Client: How does a small binder hold a surface that mixes short hydrophobic side chains with charged groups and backbone that needs hydrogen-bond partners? That is the problem on ferredoxin-1, a cyanobacterial electron carrier.

The target sequence is MTVYQVRLINEAQGLDCTIPVPDDQYILDIAKDNGIRLPSGCEQGDCSVCVAKLLNGQVDQREQKFLRPAEIALGYTVTCVAYPRSDCTLYTHQEQVLYQSSLYHQPNSD

The starting binder is SEEEIEEELKIIILIIIIEMMREGMSIEEQIEIIEALIEFAEENGLKQVVTVLNGIIYVVENMDEEAIEELVEELEEYIEKVEEQRNN

Consultant: It has to cover the greasy parts without stranding the polar ones. Every structure and outcome here is predicted, and none is measured. Each mutant of the binder is compared with the reference, the best design up to that point.

Client: Does L71->F/E73->D/E74->M weaken or strengthen the association?

Consultant: It is predicted to weaken it greatly, leaving no reliable pose. In the reference, binder L71 rests on target P69 and A70, while binder E74 forms a salt bridge with target R68 and a hydrogen bond to the A70 backbone. Methionine can make neither polar link, but the blame cannot be assigned. Binder E73 has no steady contact to lose.

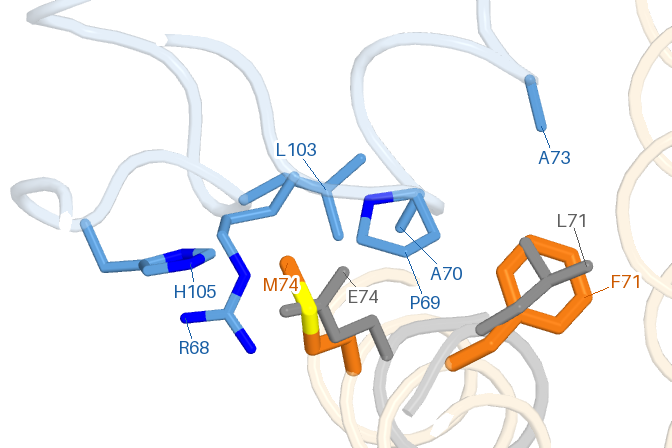
E74->M and L71->F near target R68, P69, A70 and A73, with old side chains gray, new ones orange and target residues blue. The close-ups each come from a single predicted structure, whose polar contacts are dashed; a bond that most other predictions lack is treated as absent in the text.

Client: Is L71->F alone bad news for binding?

Consultant: Yes, predicted binding suffers badly, again without a dependable pose. The rigid ring may fit poorly where leucine meets target P69 and A70.

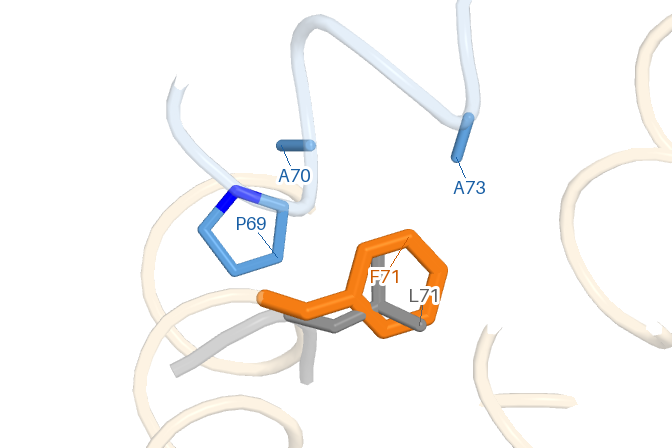
L71->F laid onto the earlier design's pose, beside target P69, A70 and A73.

Client: Up, down or flat after K47->I/G55->N?

Consultant: Far up in the prediction, so this becomes the reference. Binder G55 only grazes target I72 and A73, whereas asparagine hydrogen-bonds to both backbones and packs against A73. I47 brushes target L55 and N56, where lysine has no steady contact. Binder T51 also gains target N56, and binder K81 bonds to the target S102 backbone. The new amide is a plausible cause, though it is not isolated.

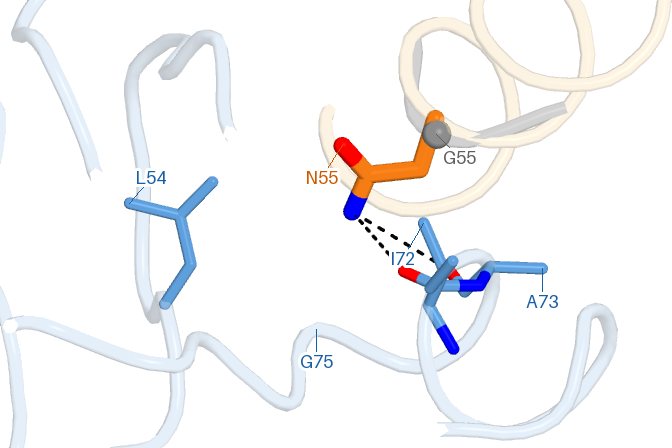
G55->N among target L54, I72, A73 and G75.

Client: N54->K/L71->A: keep or toss?

Consultant: Toss; modelled binding worsens sharply. Binder residue 54 lies against target Q58 either way. Alanine at 71 keeps target P69 but loses A70, and binder N55 loses its bond to target I72. New contacts from binder M63 to target P69 and binder L75 to target L74 do not compensate. Alanine may be too short, although lysine could contribute.

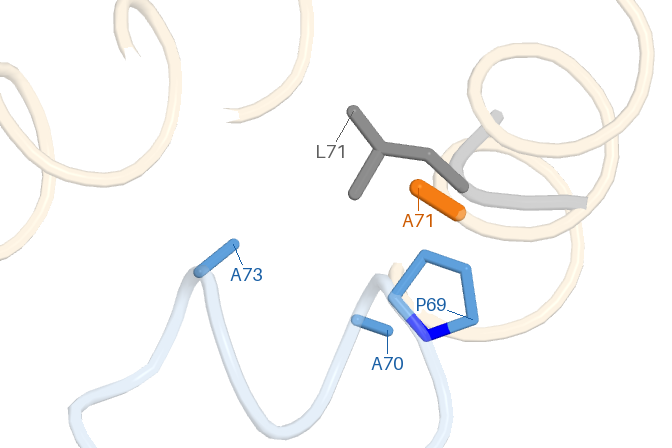
L71->A beside target P69, A70 and A73.

Client: Does M63->Q bind less well than the reference?

Consultant: Yes, less well by prediction. Methionine reaches from a binder loop to target I72, while glutamine finds no steady partner. A polar amide is presumably poor company for isoleucine. Binder K81 also loses its bond to target S102.

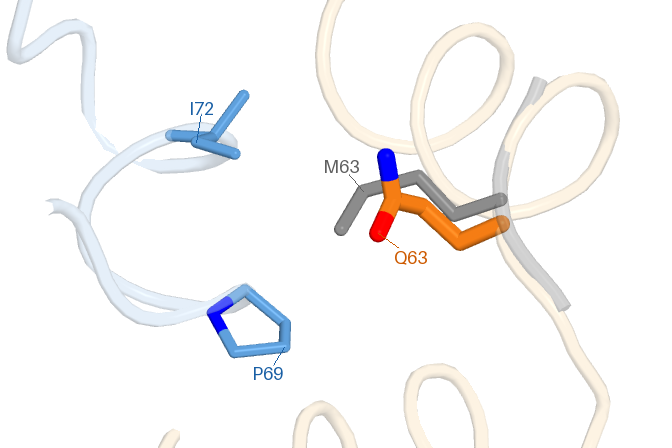
M63->Q near target P69 and I72.

Client: Would Y58->W strengthen the grip?

Consultant: Yes, it is predicted to, and it joins the reference. Tyrosine, on binder helix 3, packs on target D60 and I72 and hydrogen-bonds to D60 and the Q61 and R62 backbone. Tryptophan gives up those bonds and lies against Q61, R62 and I72. The bond from binder K81 to target S102 goes too. Broad ring packing apparently matters more here than the hydroxyl.

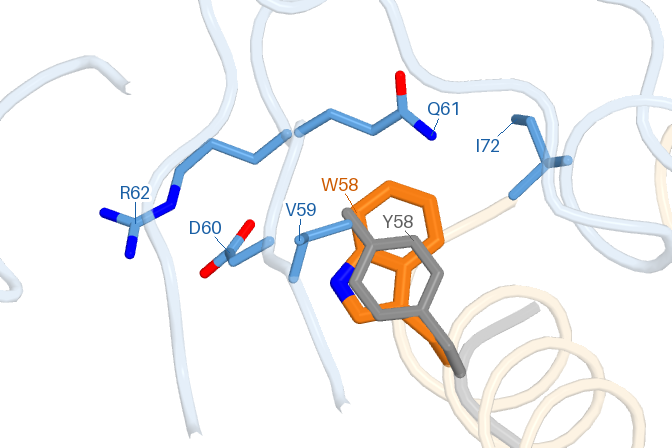
Y58->W with target V59, D60, Q61, R62 and I72.

Client: Does N54->S/N55->R weaken or strengthen the association?

Consultant: It weakens it severely in the model, and no trustworthy pose emerges. The reference uses binder N54 against target Q58, and N55 against the backbone of target I72 and A73. Arginine can donate hydrogen bonds too, but may be too long for that space. Serine's share is unknown.

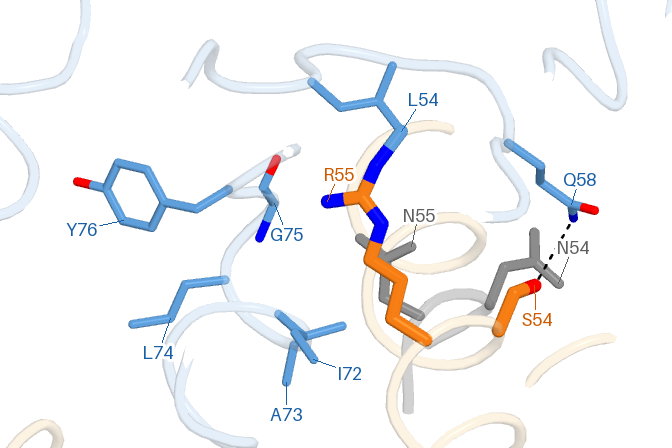
N55->R and N54->S near target Q58, I72, A73 and L74.

Client: Is I56->V/L71->F bad news?

Consultant: Yes, expected binding drops steeply. Binder residue 56 just skims target A73 in both forms. F71 keeps target P69 and A70 and adds A73, while binder I47 loses target N56. Touching more of the target need not mean fitting it better.

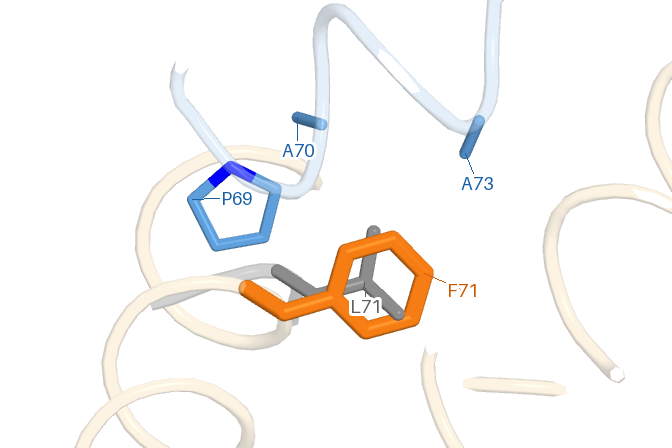
L71->F against target P69, A70 and A73.

Client: Up, down or flat after M63->Y/Y78->F?

Consultant: Down, as computed. Y63 keeps target I72 and adds a hydrogen bond to target Q64. F78 keeps target L74 and adds L103, and binder W58 picks up target D60. These gains do not explain the decline.

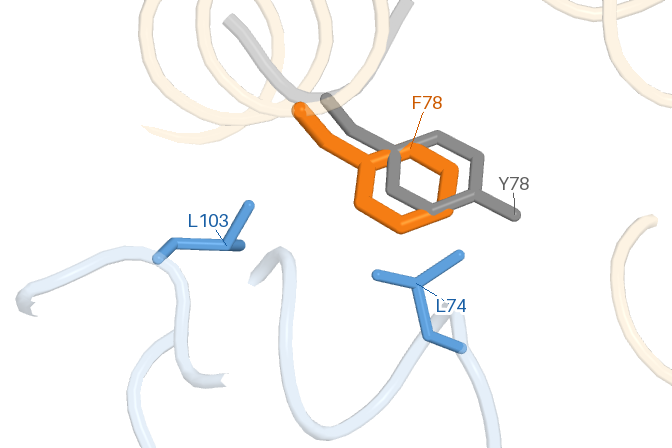
Y78->F beside target L74 and L103.

Client: I47->L/L71->V/E74->D: keep or toss?

Consultant: Toss; predicted binding is far worse, with no settled pose. The reference has binder I47 on target N56, L71 on target P69 and A70, and E74 paired with target R68. Valine and aspartate preserve the chemistry but shorten the reach, which may matter, though no substitution is isolated.

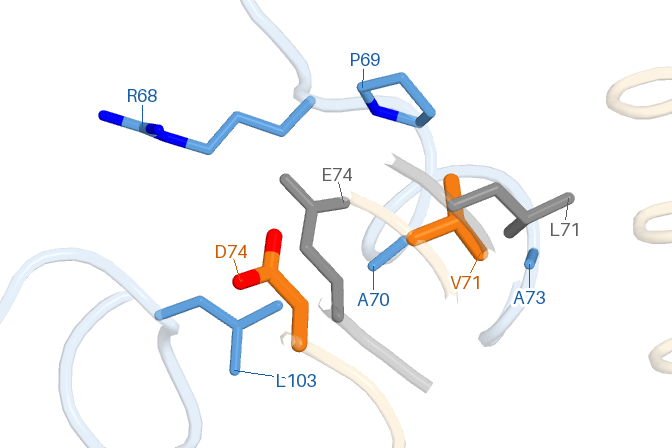
E74->D and L71->V near target R68, P69, A70 and A73.

Client: Does L71->F/K81->R bind less well than the reference?

Consultant: Yes, the prediction is weaker. F71 again adds target A73 to P69 and A70, and binder M63 gains P69. Binder K81 rests on target S102, whereas arginine only grazes S101 and Y104. The drop is milder than with other F71 mutants, but these contacts do not say why.

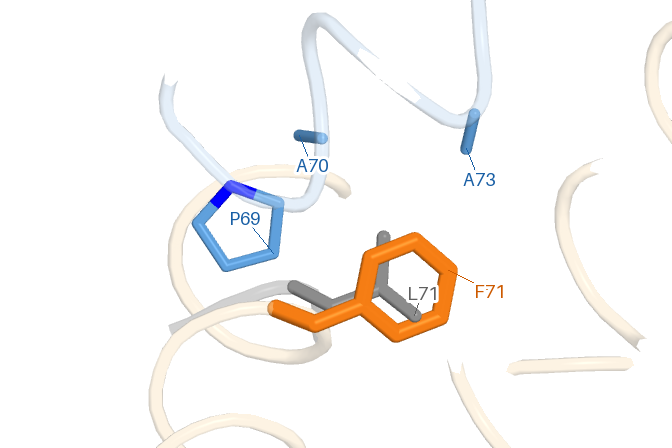
L71->F next to target P69, A70 and A73.

Client: Would I47->L/A67->S/E70->A strengthen the grip?

Consultant: No, modelled binding stays roughly where it is, and the reference stands. Binder residue 47 loses target N56, residue 67 still skims target P69, and residue 70 goes from packing on P69 to brushing it and R68. These contacts look dispensable, unless opposing effects cancel.

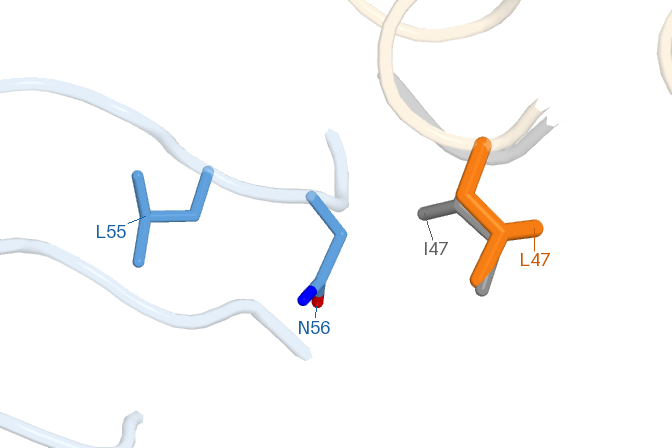
I47->L near target L55 and N56.

Client: Does T51->V/L71->F weaken or strengthen the association?

Consultant: It is expected to weaken it greatly. Binder T51 packs along target L54, L55 and N56 and hydrogen-bonds to the L55 backbone. Valine has a similar shape but no hydroxyl, and keeps only L54 and N56. F71 again spreads onto target A73. Binder W58 loses target Q61 and binder M63 loses target I72, while binder E77 gains a bond to target Y104. With F71 present, the hydroxyl's worth remains uncertain.

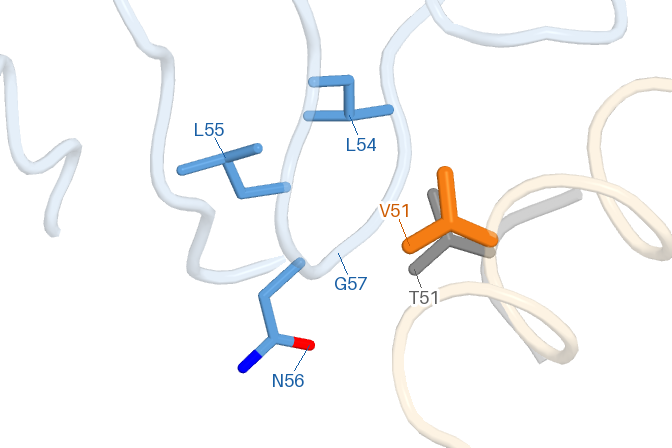
T51->V along target L54, L55, N56 and G57.

Client: Is K10->L/E69->L/K81->R bad news?

Consultant: No, good news: predicted binding rises, and all three enter the reference. Binder residue 81 trades packing on target S102 for a hydrogen bond to the S101 backbone, a natural role for arginine's guanidinium group. Binder positions 10 and 69 have no steady target contact before or after. They could act through the binder's own fold, so arginine cannot take sole credit.

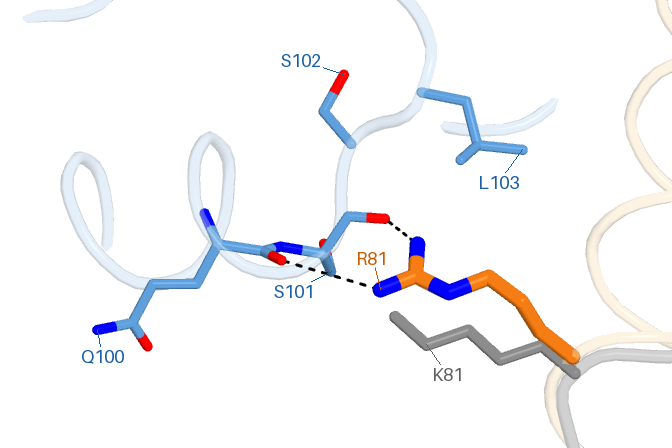
K81->R beside target Q100, S101, S102 and L103.

Client: Up, down or flat after L10->F/I79->V?

Consultant: Down, by prediction. F10 reaches from binder helix 1 to target L74, where leucine has no steady contact, and binder residue 79 has none in either form. The contacts leave the loss unexplained; disturbed packing inside the binder is one possibility.

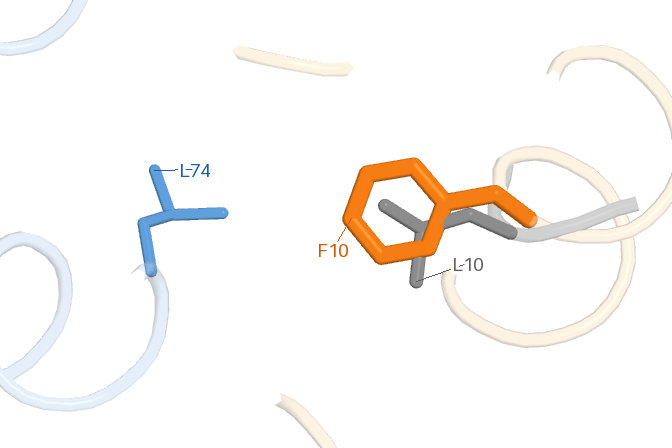
L10->F near target L74.

Client: N55->F/V59->Y/Y78->F: keep or toss?

Consultant: Toss; computed binding falls a long way, and the binder sits differently. Binder residue 55 abandons target I72 and A73 for R68 and P69. Residue 59 leaves target I72 to pack against and hydrogen-bond with R68, and residue 78 moves from target L74 to A70 and A73. Phenylalanine cannot reproduce asparagine's hydrogen bonds, which may help explain the shift, as may the added bulk at 59.

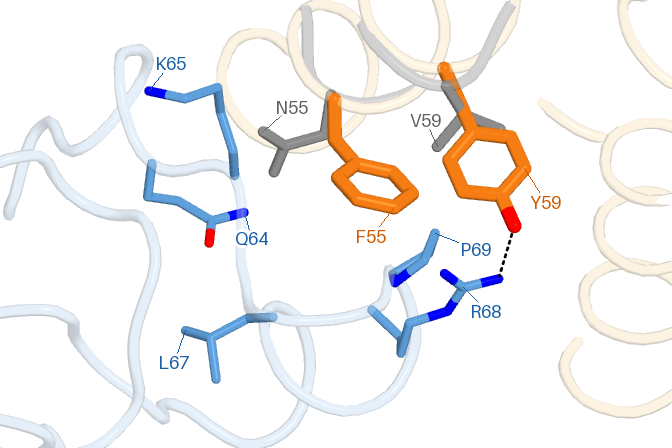
N55->F and V59->Y near target Q64, K65, L67, R68 and P69, with the old binder laid onto the new pose.

Client: Does A67->F bind less well than the reference?

Consultant: Yes, less well in the model. Alanine hardly meets target P69, while phenylalanine packs on P69 and I72. However, binder E74 stops packing against target A70, suggesting that the ring nudges helix 4 out of place.

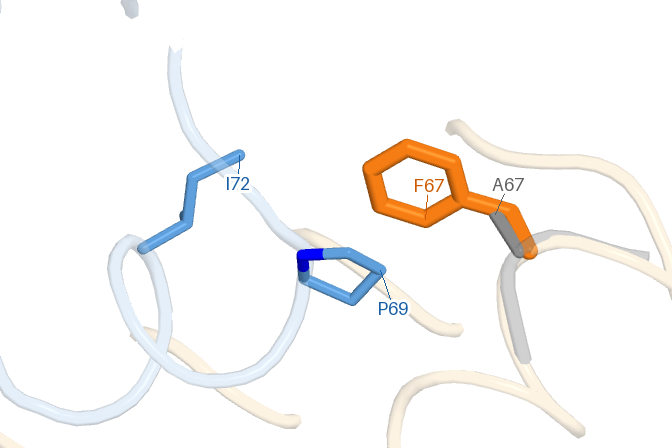
A67->F beside target P69 and I72.

Client: Would L71->F alone strengthen the present reference's grip?

Consultant: No, it is predicted to weaken it greatly. The ring adds target A73 to leucine's P69 and A70, binder M63 gains P69, and binder R81 bonds to the target S102 backbone. Those gains do not account for the result. Since the substitution does harm alone in two backgrounds, I infer that this spot suits leucine's shape better than a rigid ring.

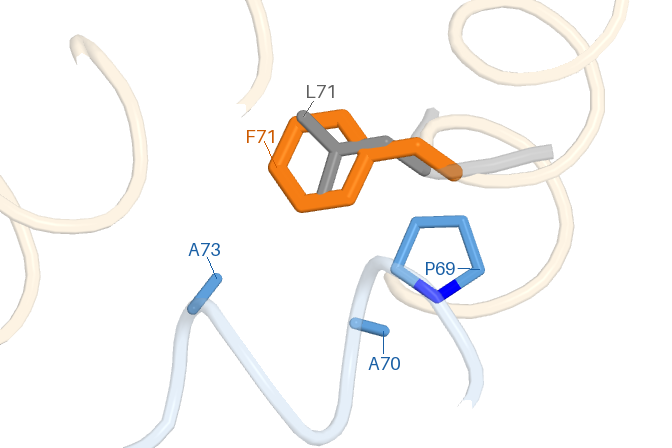
L71->F facing target P69, A70 and A73.

Client: Which design comes out best overall?

Consultant: The one carrying K10->L/K47->I/G55->N/Y58->W/E69->L/K81->R. It is predicted to bind far better than the start, with a confidently modelled interface.

Its sequence is SEEEIEEELLIIILIIIIEMMREGMSIEEQIEIIEALIEFAEENGLIQVVTVLNNIIWVVENMDEEAILELVEELEEYIERVEEQRNN

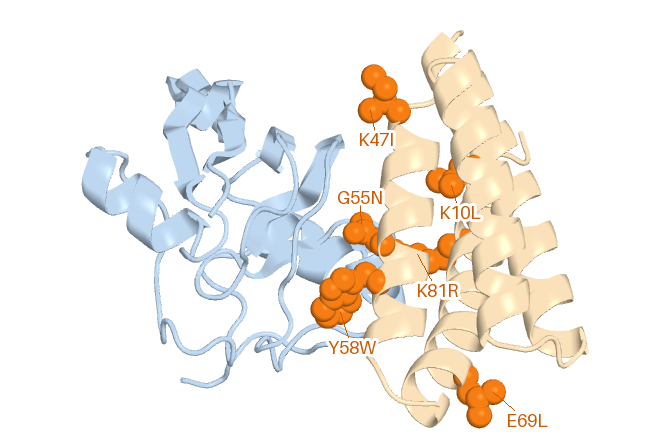
The whole final complex, with the target pale blue, the binder pale orange and side chains that differ from the start as orange spheres.

Client: So what does this target want from a binder?

Consultant: The predictions favor two helices that combine fitted hydrophobic side chains with hydrogen bonds to the target's backbone. On binder helix 3, that means threonine at 51 for target L55, asparagine at 55 for target I72 and A73, and tryptophan at 58 across target Q61, R62 and I72. Valines at 52 and 59 cover target L74 and I72, and the following loop does better with methionine than glutamine at 63.

On helix 4, they favor leucine at 71 over target P69 and A70, glutamate at 74 for target R68, tyrosine at 78 on target L74, and arginine at 81 for the target S101 backbone. Support is most direct for positions 58, 63 and 71, each changed alone; the others rest on contacts and combined substitutions.

They disfavor phenylalanine at 67 and especially 71, and, less certainly, shorter side chains at 71 or 74 and bulky ones at 55. Around target P69 and A70, fit appears to count for more than extra contact.